# A nanobody against a DUF1870 family protein from Mobiluncus mulieris

The target, a DUF1870 family protein or possibly one domain of it: MTPLEFQAIRQIIGYSVKELADYLGANPSSITRWSSEETPIPTRIETATNTLLQKFIAGVAVAAAGRLPVATTAIEYEPLAEKISAQLGFPVPWFTYRALIGAGMLRLVSAAPIF

The starting binder, a nanobody (VHH) of 125 residues: QVQLVESGGGLVQAGGSLRLSCAASGRTDITYVTGWFRQAPGKEREFVAAIREDDDSTYYADSVKGRFTISRDNAKNTVYLQMNSLKPEDTAVYYCAASLVGLSDLRKSYLYDYWGQGTQVTVSS

Modelled complex:
């Protein structure tokens, strides 16, 4: 996994540096170094990041099928976050929920899988 | 990927002790957290305890604090749950689980990627 790929995965999923650091059990400074510096990405981090991406991709299919609870604002989403995270098998903050909806719409207008 | 095998369950009288073991095999170099969950008949699976691989930090459900101790043997890829002062309400199937991920809420079963098949613990009065 390249630094560009690591950064792109975080941005596609809609995680902040802090949210990804919390997920991976790493310091936020490590996220920054793996994304933009020639610091090797540890095997555990690479595997966990790829696993997170696969969970996100599965979540996109759920969104495309109309199987996610509907929320139009962050306030409406807040009480749903735990239920949706449990449904999808990873933490889904507001920006990640919006990324799932957007990628779900892209999948519906395209014949090919997003990733 | 990672396989987990629980052992050490059984029948014990209230006030007694048991030690559960969780032996990990396969790609154990990628796990970050090992935890114990339990499920009593007709109840939801609940968090019991967890240990982090990097610093051996431990976490416990309030219902088991002071009675249960989680520990890890680095050389054997094995995590232990020492259960003391057992009560009838501790009766459950105990599951070992492992996670690739770190500081999100360790009590959330959906964060654990690998699961054992469980070992029965029965505490008689």
């Amino acid at each position: 996994m390249t630094p560009l790929e690591f950064q792109a995965i975080r941005q596609i999923i809609g995680y902040s540096v802090k949210e990804l650091a919390d997920y991976l059990g790493a310091n936020p400074s490590s996220i920054t170094r793996w994304s933009s510096e020639e610091t090797p990405i540890p095997t555990r981090i690479e595997t966990a990041t790829n696993t997170l991406l696969q969970k996100f991709i599965a979540g996109v299919a759920v969104a495309a099928a109309g199987r996610l609870p509907v929320a139009t604002t962050a306030i409406e989403y807040e009480p749903l976050a735990e239920k949706i995270s449990a449904q999808l098998g990873f933490p889904v903050p507001w920006f990640t929920y919006r990324a799932l909806i957007g990628a779900g719409m892209l999948r519906l207008v395209s014949a090919a899988p997003i990733f | 990927q990672v396989q987990l095998v629980e052992s050490g369950g059984g029948l014990v009288q209230a006030g007694g002790s048991l030690r559960l073991s969780c032996a990990a095999s396969g790609r154990t170099d990628i796990t970050y957290v090992t935890g114990w969950f339990r499920q009593a008949p007709g109840k939801e699976r609940e968090f019991v305890a967890a240990i982090r691989e990097d610093d051996d930090s431990t976490y416990y459900a309030d219902s088991v604090k002071g009675r249960f101790t989680i520990s890890r043997d680095n050389a054997k890829n094995t995590v232990y749950l020492q259960m003391n002062s057992l009560k009838p309400e501790d009766t459950a199937v105990y599951y070992c689980a492992a996670s690739l991920v770190g500081l999100s809420d360790l009590r959330k079963s959906y964060l654990y990627d690998y699961w054992g098949q469980g070992t029965q613990v029965t505490v008689s009065s």

Residues are numbered sequentially along each chain, not by an antibody scheme. All structures and outcomes here are in silico predictions, with binding judged from a model's score for the interface.

## The site

The nanobody meets a surface built mostly from helices. In the starting model, CDR1 residues I30 and Y32 rest on target T47 and R44, respectively, and CDR3 supplies the other contacts. Binder L100 hydrogen-bonds through its backbone to target R44 and lies against T47, A48 and T51, while binder V101 touches target Y23.

Further along CDR3, Y110 covers target S85 and A86 in a helix and G89 and F90 in the following loop, and binder L111 sits against target P91. Salt bridges join binder K108 to target E82 and binder D113 to target K55.

Each mutant is made from, and compared with, the best design so far, called the template. Mutations always refer to the binder.

## D105Y

Replacing D105 in CDR3 with tyrosine gives a far better predicted binder. The aspartate has no stable contact with the target, whereas the tyrosine lies against target Y23 and P91. Aromatic rings pair well with other rings and with the nonpolar face of proline, so the gain probably comes from burying surface that a short, charged side chain leaves unused. This mutant becomes the template.

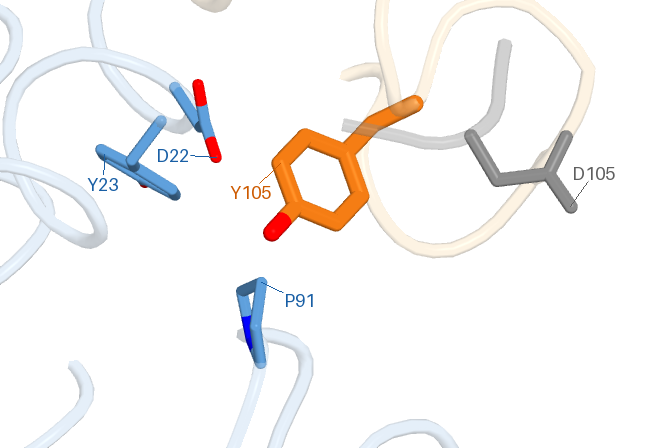
D105Y near target D22, Y23 and P91, with the old side chain in gray, the new one in orange and target residues in blue. Only one of the repeated predictions is pictured each time, with dashes for its possible hydrogen bonds; the text counts only contacts that most of the models share.

## L100Y

With tyrosine in place of L100 in CDR3, computed binding goes down sharply. The tyrosine still reaches target A48 and T51, and it adds packing and a hydrogen bond with target Y23. However, it gives up the leucine's contact with T47 and its backbone hydrogen bond to R44. Binder V101 also loses target Y23, and binder Y110 loses target F90. The larger ring seems to disturb the seating of the loop at a cost its new contacts cannot repay. L100 stays.

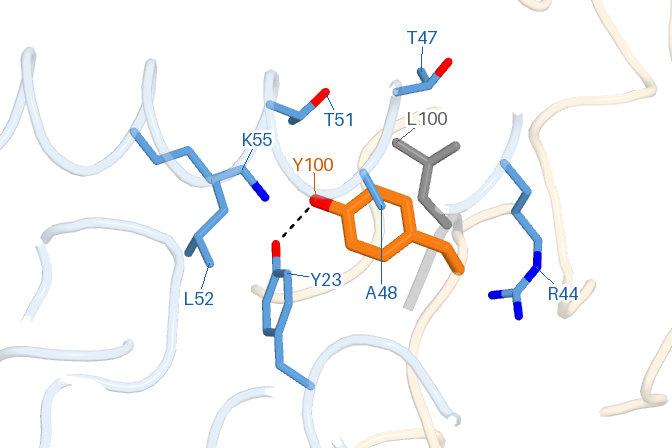
L100Y among target Y23, R44, T47, A48 and T51.

## S104G

The CDR3 mutant S104G is inferior by the score. Serine and glycine both only graze target D22, and the one contact lost is in CDR1, between binder I30 and target T47. These contacts do not readily explain the result. Glycine may loosen the loop, or the serine hydroxyl may be useful near an acidic residue. The template keeps its serine.

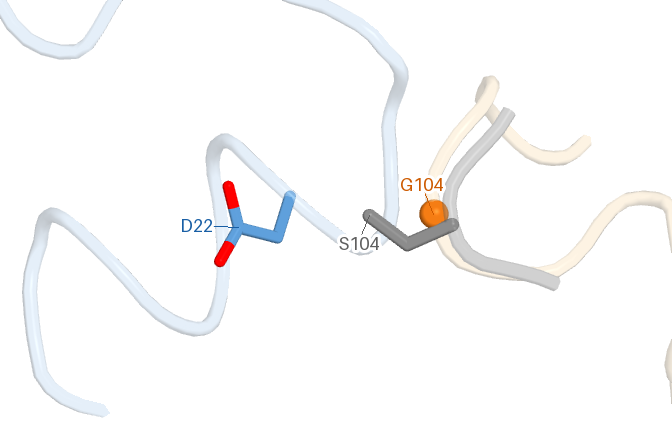
S104G beside target D22.

## G102D

Aspartate at CDR3 position 102 makes a much poorer predicted binder. In the template, G102 forms a backbone-to-backbone hydrogen bond with target Y23, but the mutant cannot be placed on the target with confidence. Such a bond brings two main chains close together, and glycine may be what permits the approach. Aspartate adds bulk, along with a negative charge near target D22. The mutation is discarded.

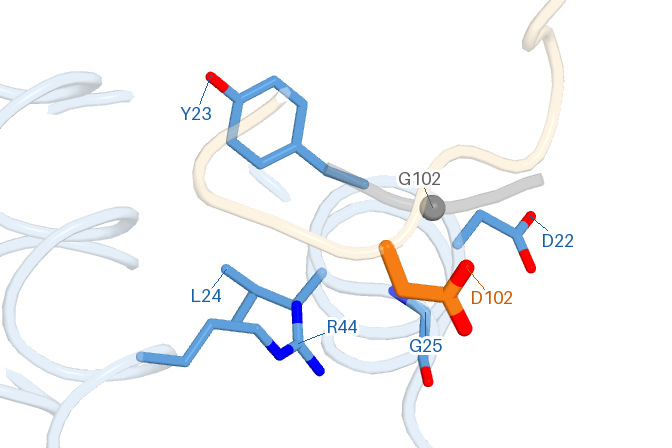
G102D laid onto the template's pose, with target D22, Y23, L24, G25 and R44.

## Y32D and V101I

Combining Y32D in CDR1 with V101I in CDR3 lowers computed binding by a wide margin. In the template, Y32 lies against target G25 and R44, and V101 against target Y23. The mutant has no reliable pose. Aspartate might be expected to suit an arginine, but it cannot offer the broad face of a ring, and isoleucine may crowd a space that fits valine. Either could be responsible, and neither is kept.

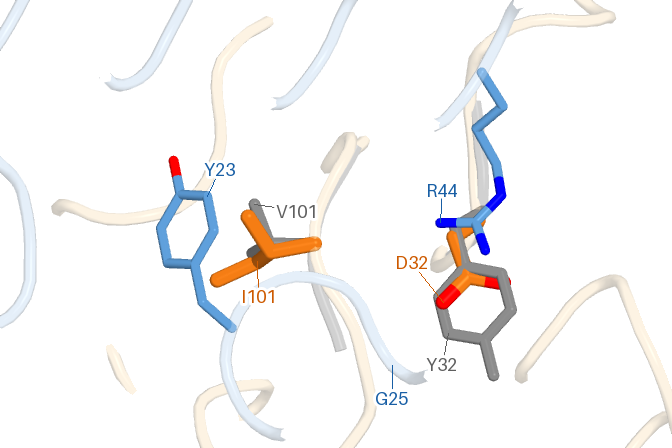
Y32D and V101I with target Y23, G25 and R44.

## I30H

The CDR1 mutant I30H is markedly inferior by the score. Isoleucine rests on target T47. Histidine keeps that contact, adds a hydrogen bond to the same residue and reaches target T43. Meanwhile, binder L100 loses its backbone hydrogen bond to target R44, as it does in L100Y. A local gain in CDR1 thus appears to be outweighed by a disturbance in CDR3. I30 is retained.

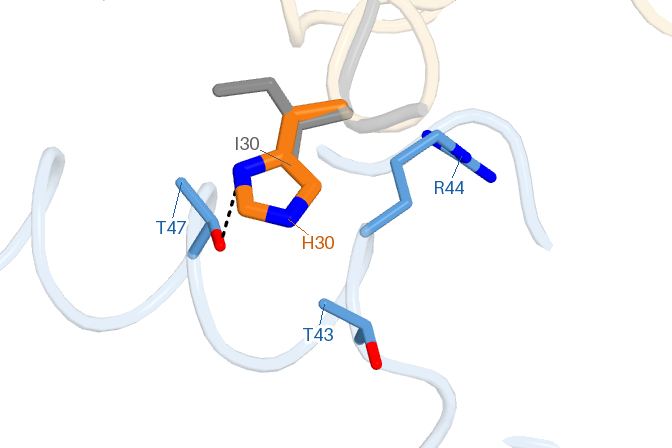
I30H with target T43, R44 and T47.

## I30V and G102L

Computed binding falls steeply when I30V in CDR1 is paired with G102L in CDR3. The model finds no convincing arrangement for the complex, so neither the I30 contact with target T47 nor the G102 bond to target Y23 can be followed. Valine merely shortens a side chain, while leucine adds bulk where the backbones meet. G102D makes the leucine the likelier cause, but this pair cannot separate the two. Both are dropped.

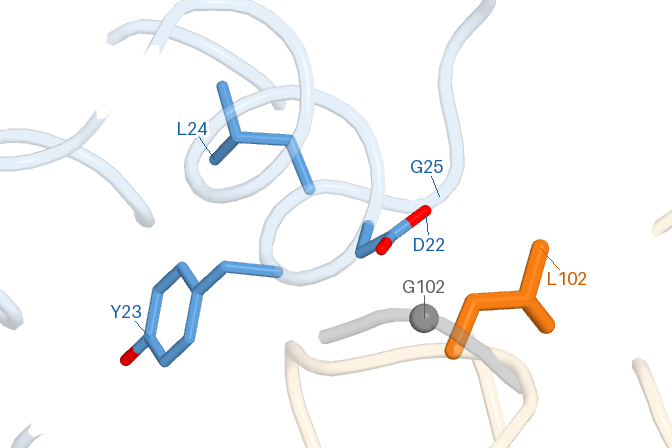
G102L with target D22, Y23, L24 and G25.

## L111M

Methionine at CDR3 position 111 leaves computed binding essentially unchanged. Like the leucine, it touches target F90 and P91, and it also extends to target Y23. Binder I30 gains a contact with target R44. One nonpolar side chain evidently can stand in for the other, and the added contacts bring no clear benefit. The template is unchanged.

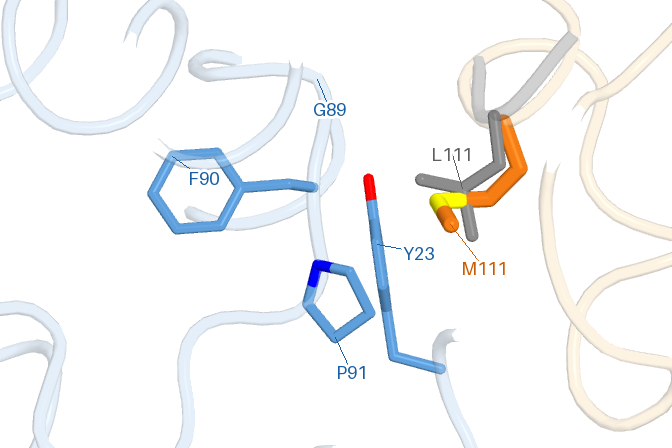
L111M with target Y23, G89, F90 and P91.

## Y110G and L111M

The CDR3 double mutant Y110G and L111M is a far poorer predicted binder. In the template, Y110 hydrogen-bonds to target E82 and spreads across E82, S85, A86, G89 and F90, with L111 alongside on F90 and P91. The mutant yields no trustworthy pose. Since L111M alone is neutral, the loss points to Y110G. The small residues of this target patch probably offer a shallow bed for a ring, which glycine leaves empty. The pair is set aside.

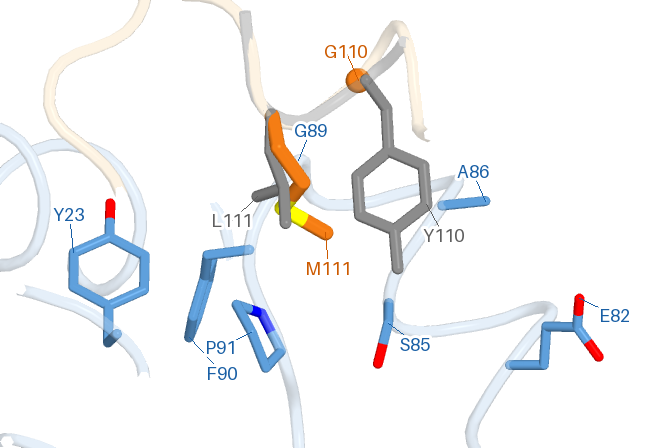
Y110G and L111M with target E82, S85, A86, G89, F90 and P91.

## G102H and L111K

Together, the CDR3 mutations G102H and L111K are greatly inferior by the score. The pose again becomes too uncertain for contacts to be read. Histidine puts a ring where G102 bonds to the backbone of target Y23, and lysine brings a charge to the nonpolar F90 and P91 of the target. Both are plausible liabilities, and their shares are unknown. Neither enters the template.

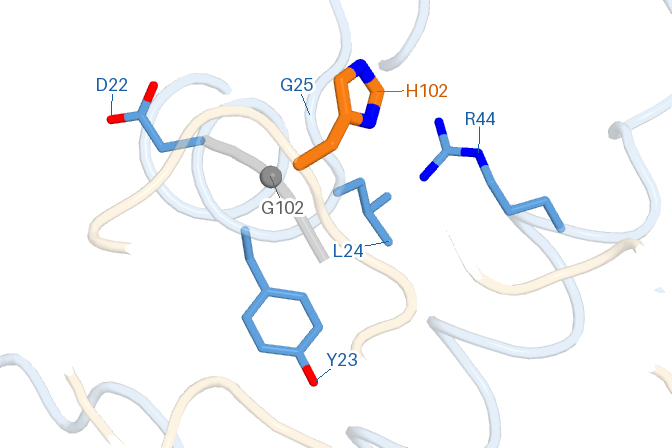
G102H with target D22, Y23, L24, G25 and R44.

## L111I

Computed binding goes up with isoleucine at CDR3 position 111. The residue itself does less than before: leucine lies against target F90 and P91, while isoleucine only brushes P91. Its neighbors do more, as binder Y110 reaches target P91 and binder K108 settles against target E82, although binder I30 loses target T47. Isoleucine branches closer to the backbone than leucine or methionine, which may let the surrounding loop fit better. L111I joins D105Y in the template.

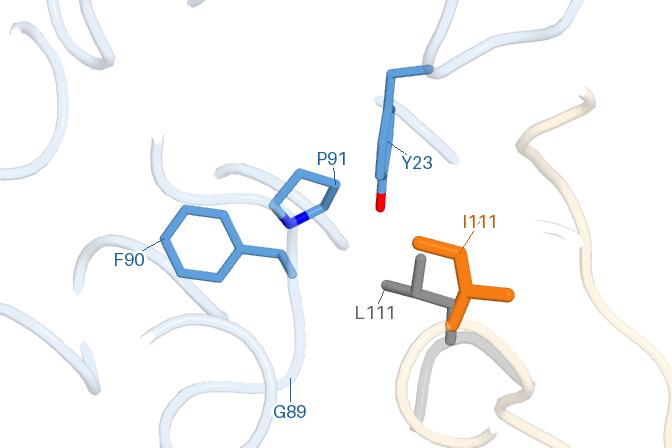
L111I with target Y23, G89, F90 and P91.

## S57I

The CDR2 mutant S57I is level with the template by the score. Neither serine nor isoleucine makes a lasting contact with the target, and a new contact between binder L103 and target G25 has no evident effect. A larger nonpolar side chain presumably gains little when it has no target surface to cover. This mutant is not adopted.

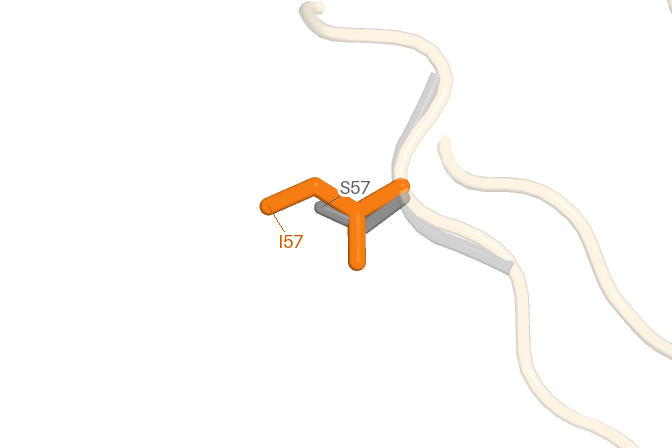
S57I, with no target residue close enough to be drawn.

## S57I and L103G

Pairing S57I in CDR2 with L103G in CDR3 produces a much better predicted binder. Position 57 remains out of contact. L103 only skims target D22, and glycine is similarly light on D22 and Y23, but the adjacent binder S104 now hydrogen-bonds through its backbone to D22. Because S57I alone is neutral, L103G is the likely source of the gain, though it is not tested by itself. Glycine may allow the loop to bend toward the target aspartate. Both mutations pass into the template.

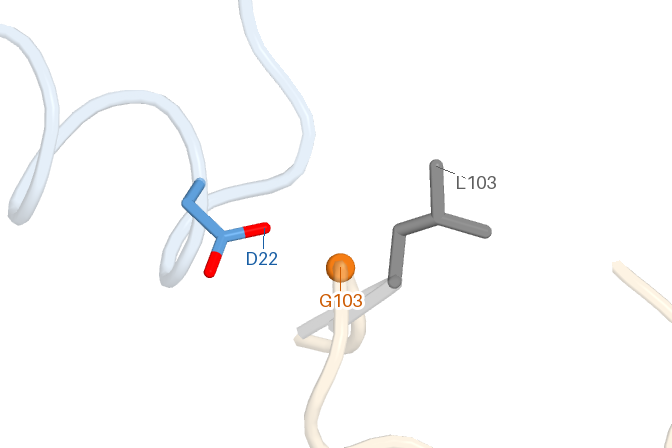
L103G beside target D22.

## R107S

Exchanging R107 in CDR3 for serine makes no appreciable difference to computed binding. Neither side chain engages the target consistently, which probably explains why the length and charge of arginine are dispensable. A backbone-to-backbone hydrogen bond appears between binder G103 and target D22, without a matching improvement. The template keeps R107.

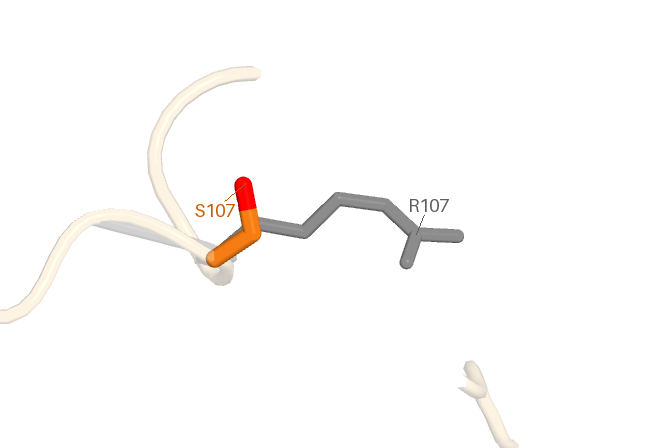
R107S, with no target residue near enough to be shown.

## G102R

Arginine at CDR3 position 102 sends computed binding far down. It lies against target G25 and hydrogen-bonds to that residue's backbone, but the glycine's bond to target Y23 is gone. Binder L100 gains target T51, and binder S104 bonds to the backbone of target D22. Against this, binder I30 loses target R44, binder Y32 loses target G25, and L100 loses its backbone bond to R44.

Acidic, aliphatic, aromatic and basic replacements of G102 all occur in much poorer predicted binders, with aspartate and arginine tested alone. The common problem appears to be having a side chain there at all. G102 stays.

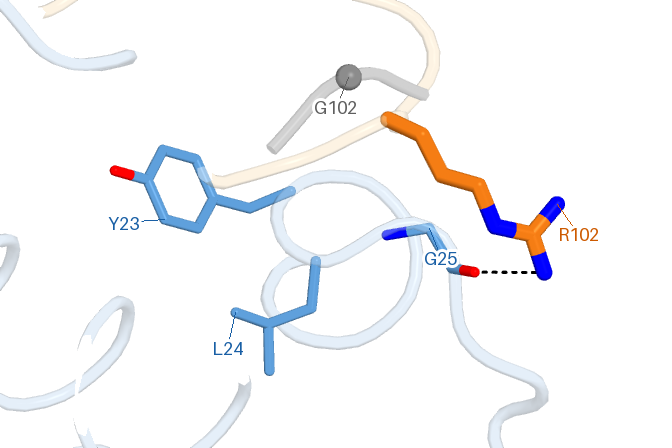
G102R with target Y23, L24 and G25.

## T31L and L106Y

The mutant carrying T31L in CDR1 and L106Y in CDR3 is about as good a predicted binder as the template. Position 31 makes only glancing contact with target R44 as either threonine or leucine, and position 106 has no steady partner in either form. The backbone bond between binder G103 and target D22 appears again, and again brings no clear gain. Neither mutation is carried forward.

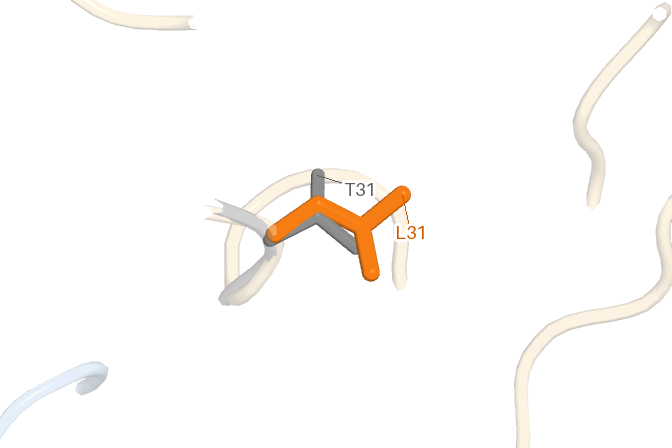
T31L, shown without target residues because none is close enough.

## T31L

On its own, T31L also leaves computed binding about where it is. Leucine, like threonine, scarcely reaches target R44, so this position seems to lie at the margin of the site. The result also suggests that the preceding pair hides no large opposing effects. T31 is retained.

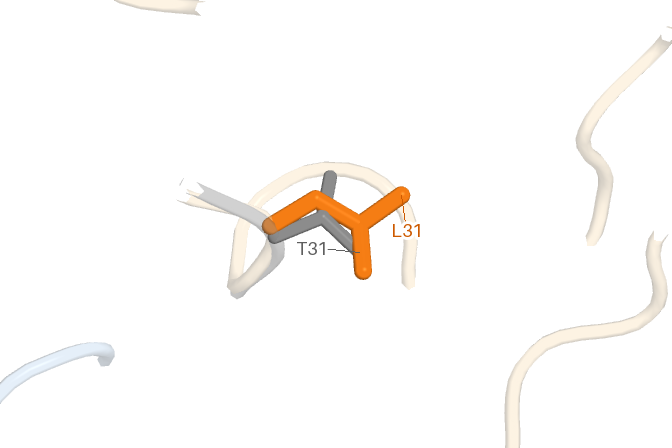
The single mutation T31L, with no target residue within drawing range.

## The resulting design

The best design carries S57I, L103G, D105Y and L111I. It is a far better predicted binder than the starting nanobody, and its interface is modelled with confidence.

Its sequence: QVQLVESGGGLVQAGGSLRLSCAASGRTDITYVTGWFRQAPGKEREFVAAIREDDDITYYADSVKGRFTISRDNAKNTVYLQMNSLKPEDTAVYYCAASLVGGSYLRKSYIYDYWGQGTQVTVSS

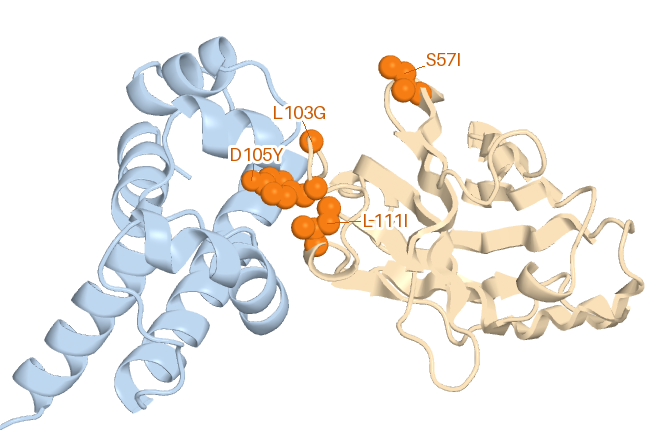
The final complex, with the target in pale blue, the binder in pale orange and side chains that differ from the start as orange spheres.

## What this target wants from a binder

The predictions favor a CDR3 that runs close along target residues 22 to 25. Binder L100 bonds through its backbone to target R44 and covers T47 and A48, V101 lies on target Y23 and L24, and G102 bonds to the backbone of Y23. Leucine is preferred to tyrosine at 100, and glycine is the choice at 102 and apparently at 103. Serine suits 104, which in the final model hydrogen-bonds to target D22 through both backbone and side chain.

Around target P91, the predictions favor aromatic rings: Y105 against the proline, and Y110 across S85, A86, G89, F90 and P91. Isoleucine is the best residue tried at 111, despite its slight contact. Binder I30 and Y32 support the interface around target R44, while K108 and D113 keep their salt bridges to target E82 and K55, whose contribution is untested. Binder positions 31, 57, 106 and 107 appear tolerant of the changes tried.

The changes to avoid are a side chain at 102, removal of the ring at 110 or the serine at 104, and tyrosine at 100 or histidine at 30. New contacts are a poor guide by themselves: every mutant seen to gain them while losing the L100 backbone bond to target R44 is a much poorer predicted binder.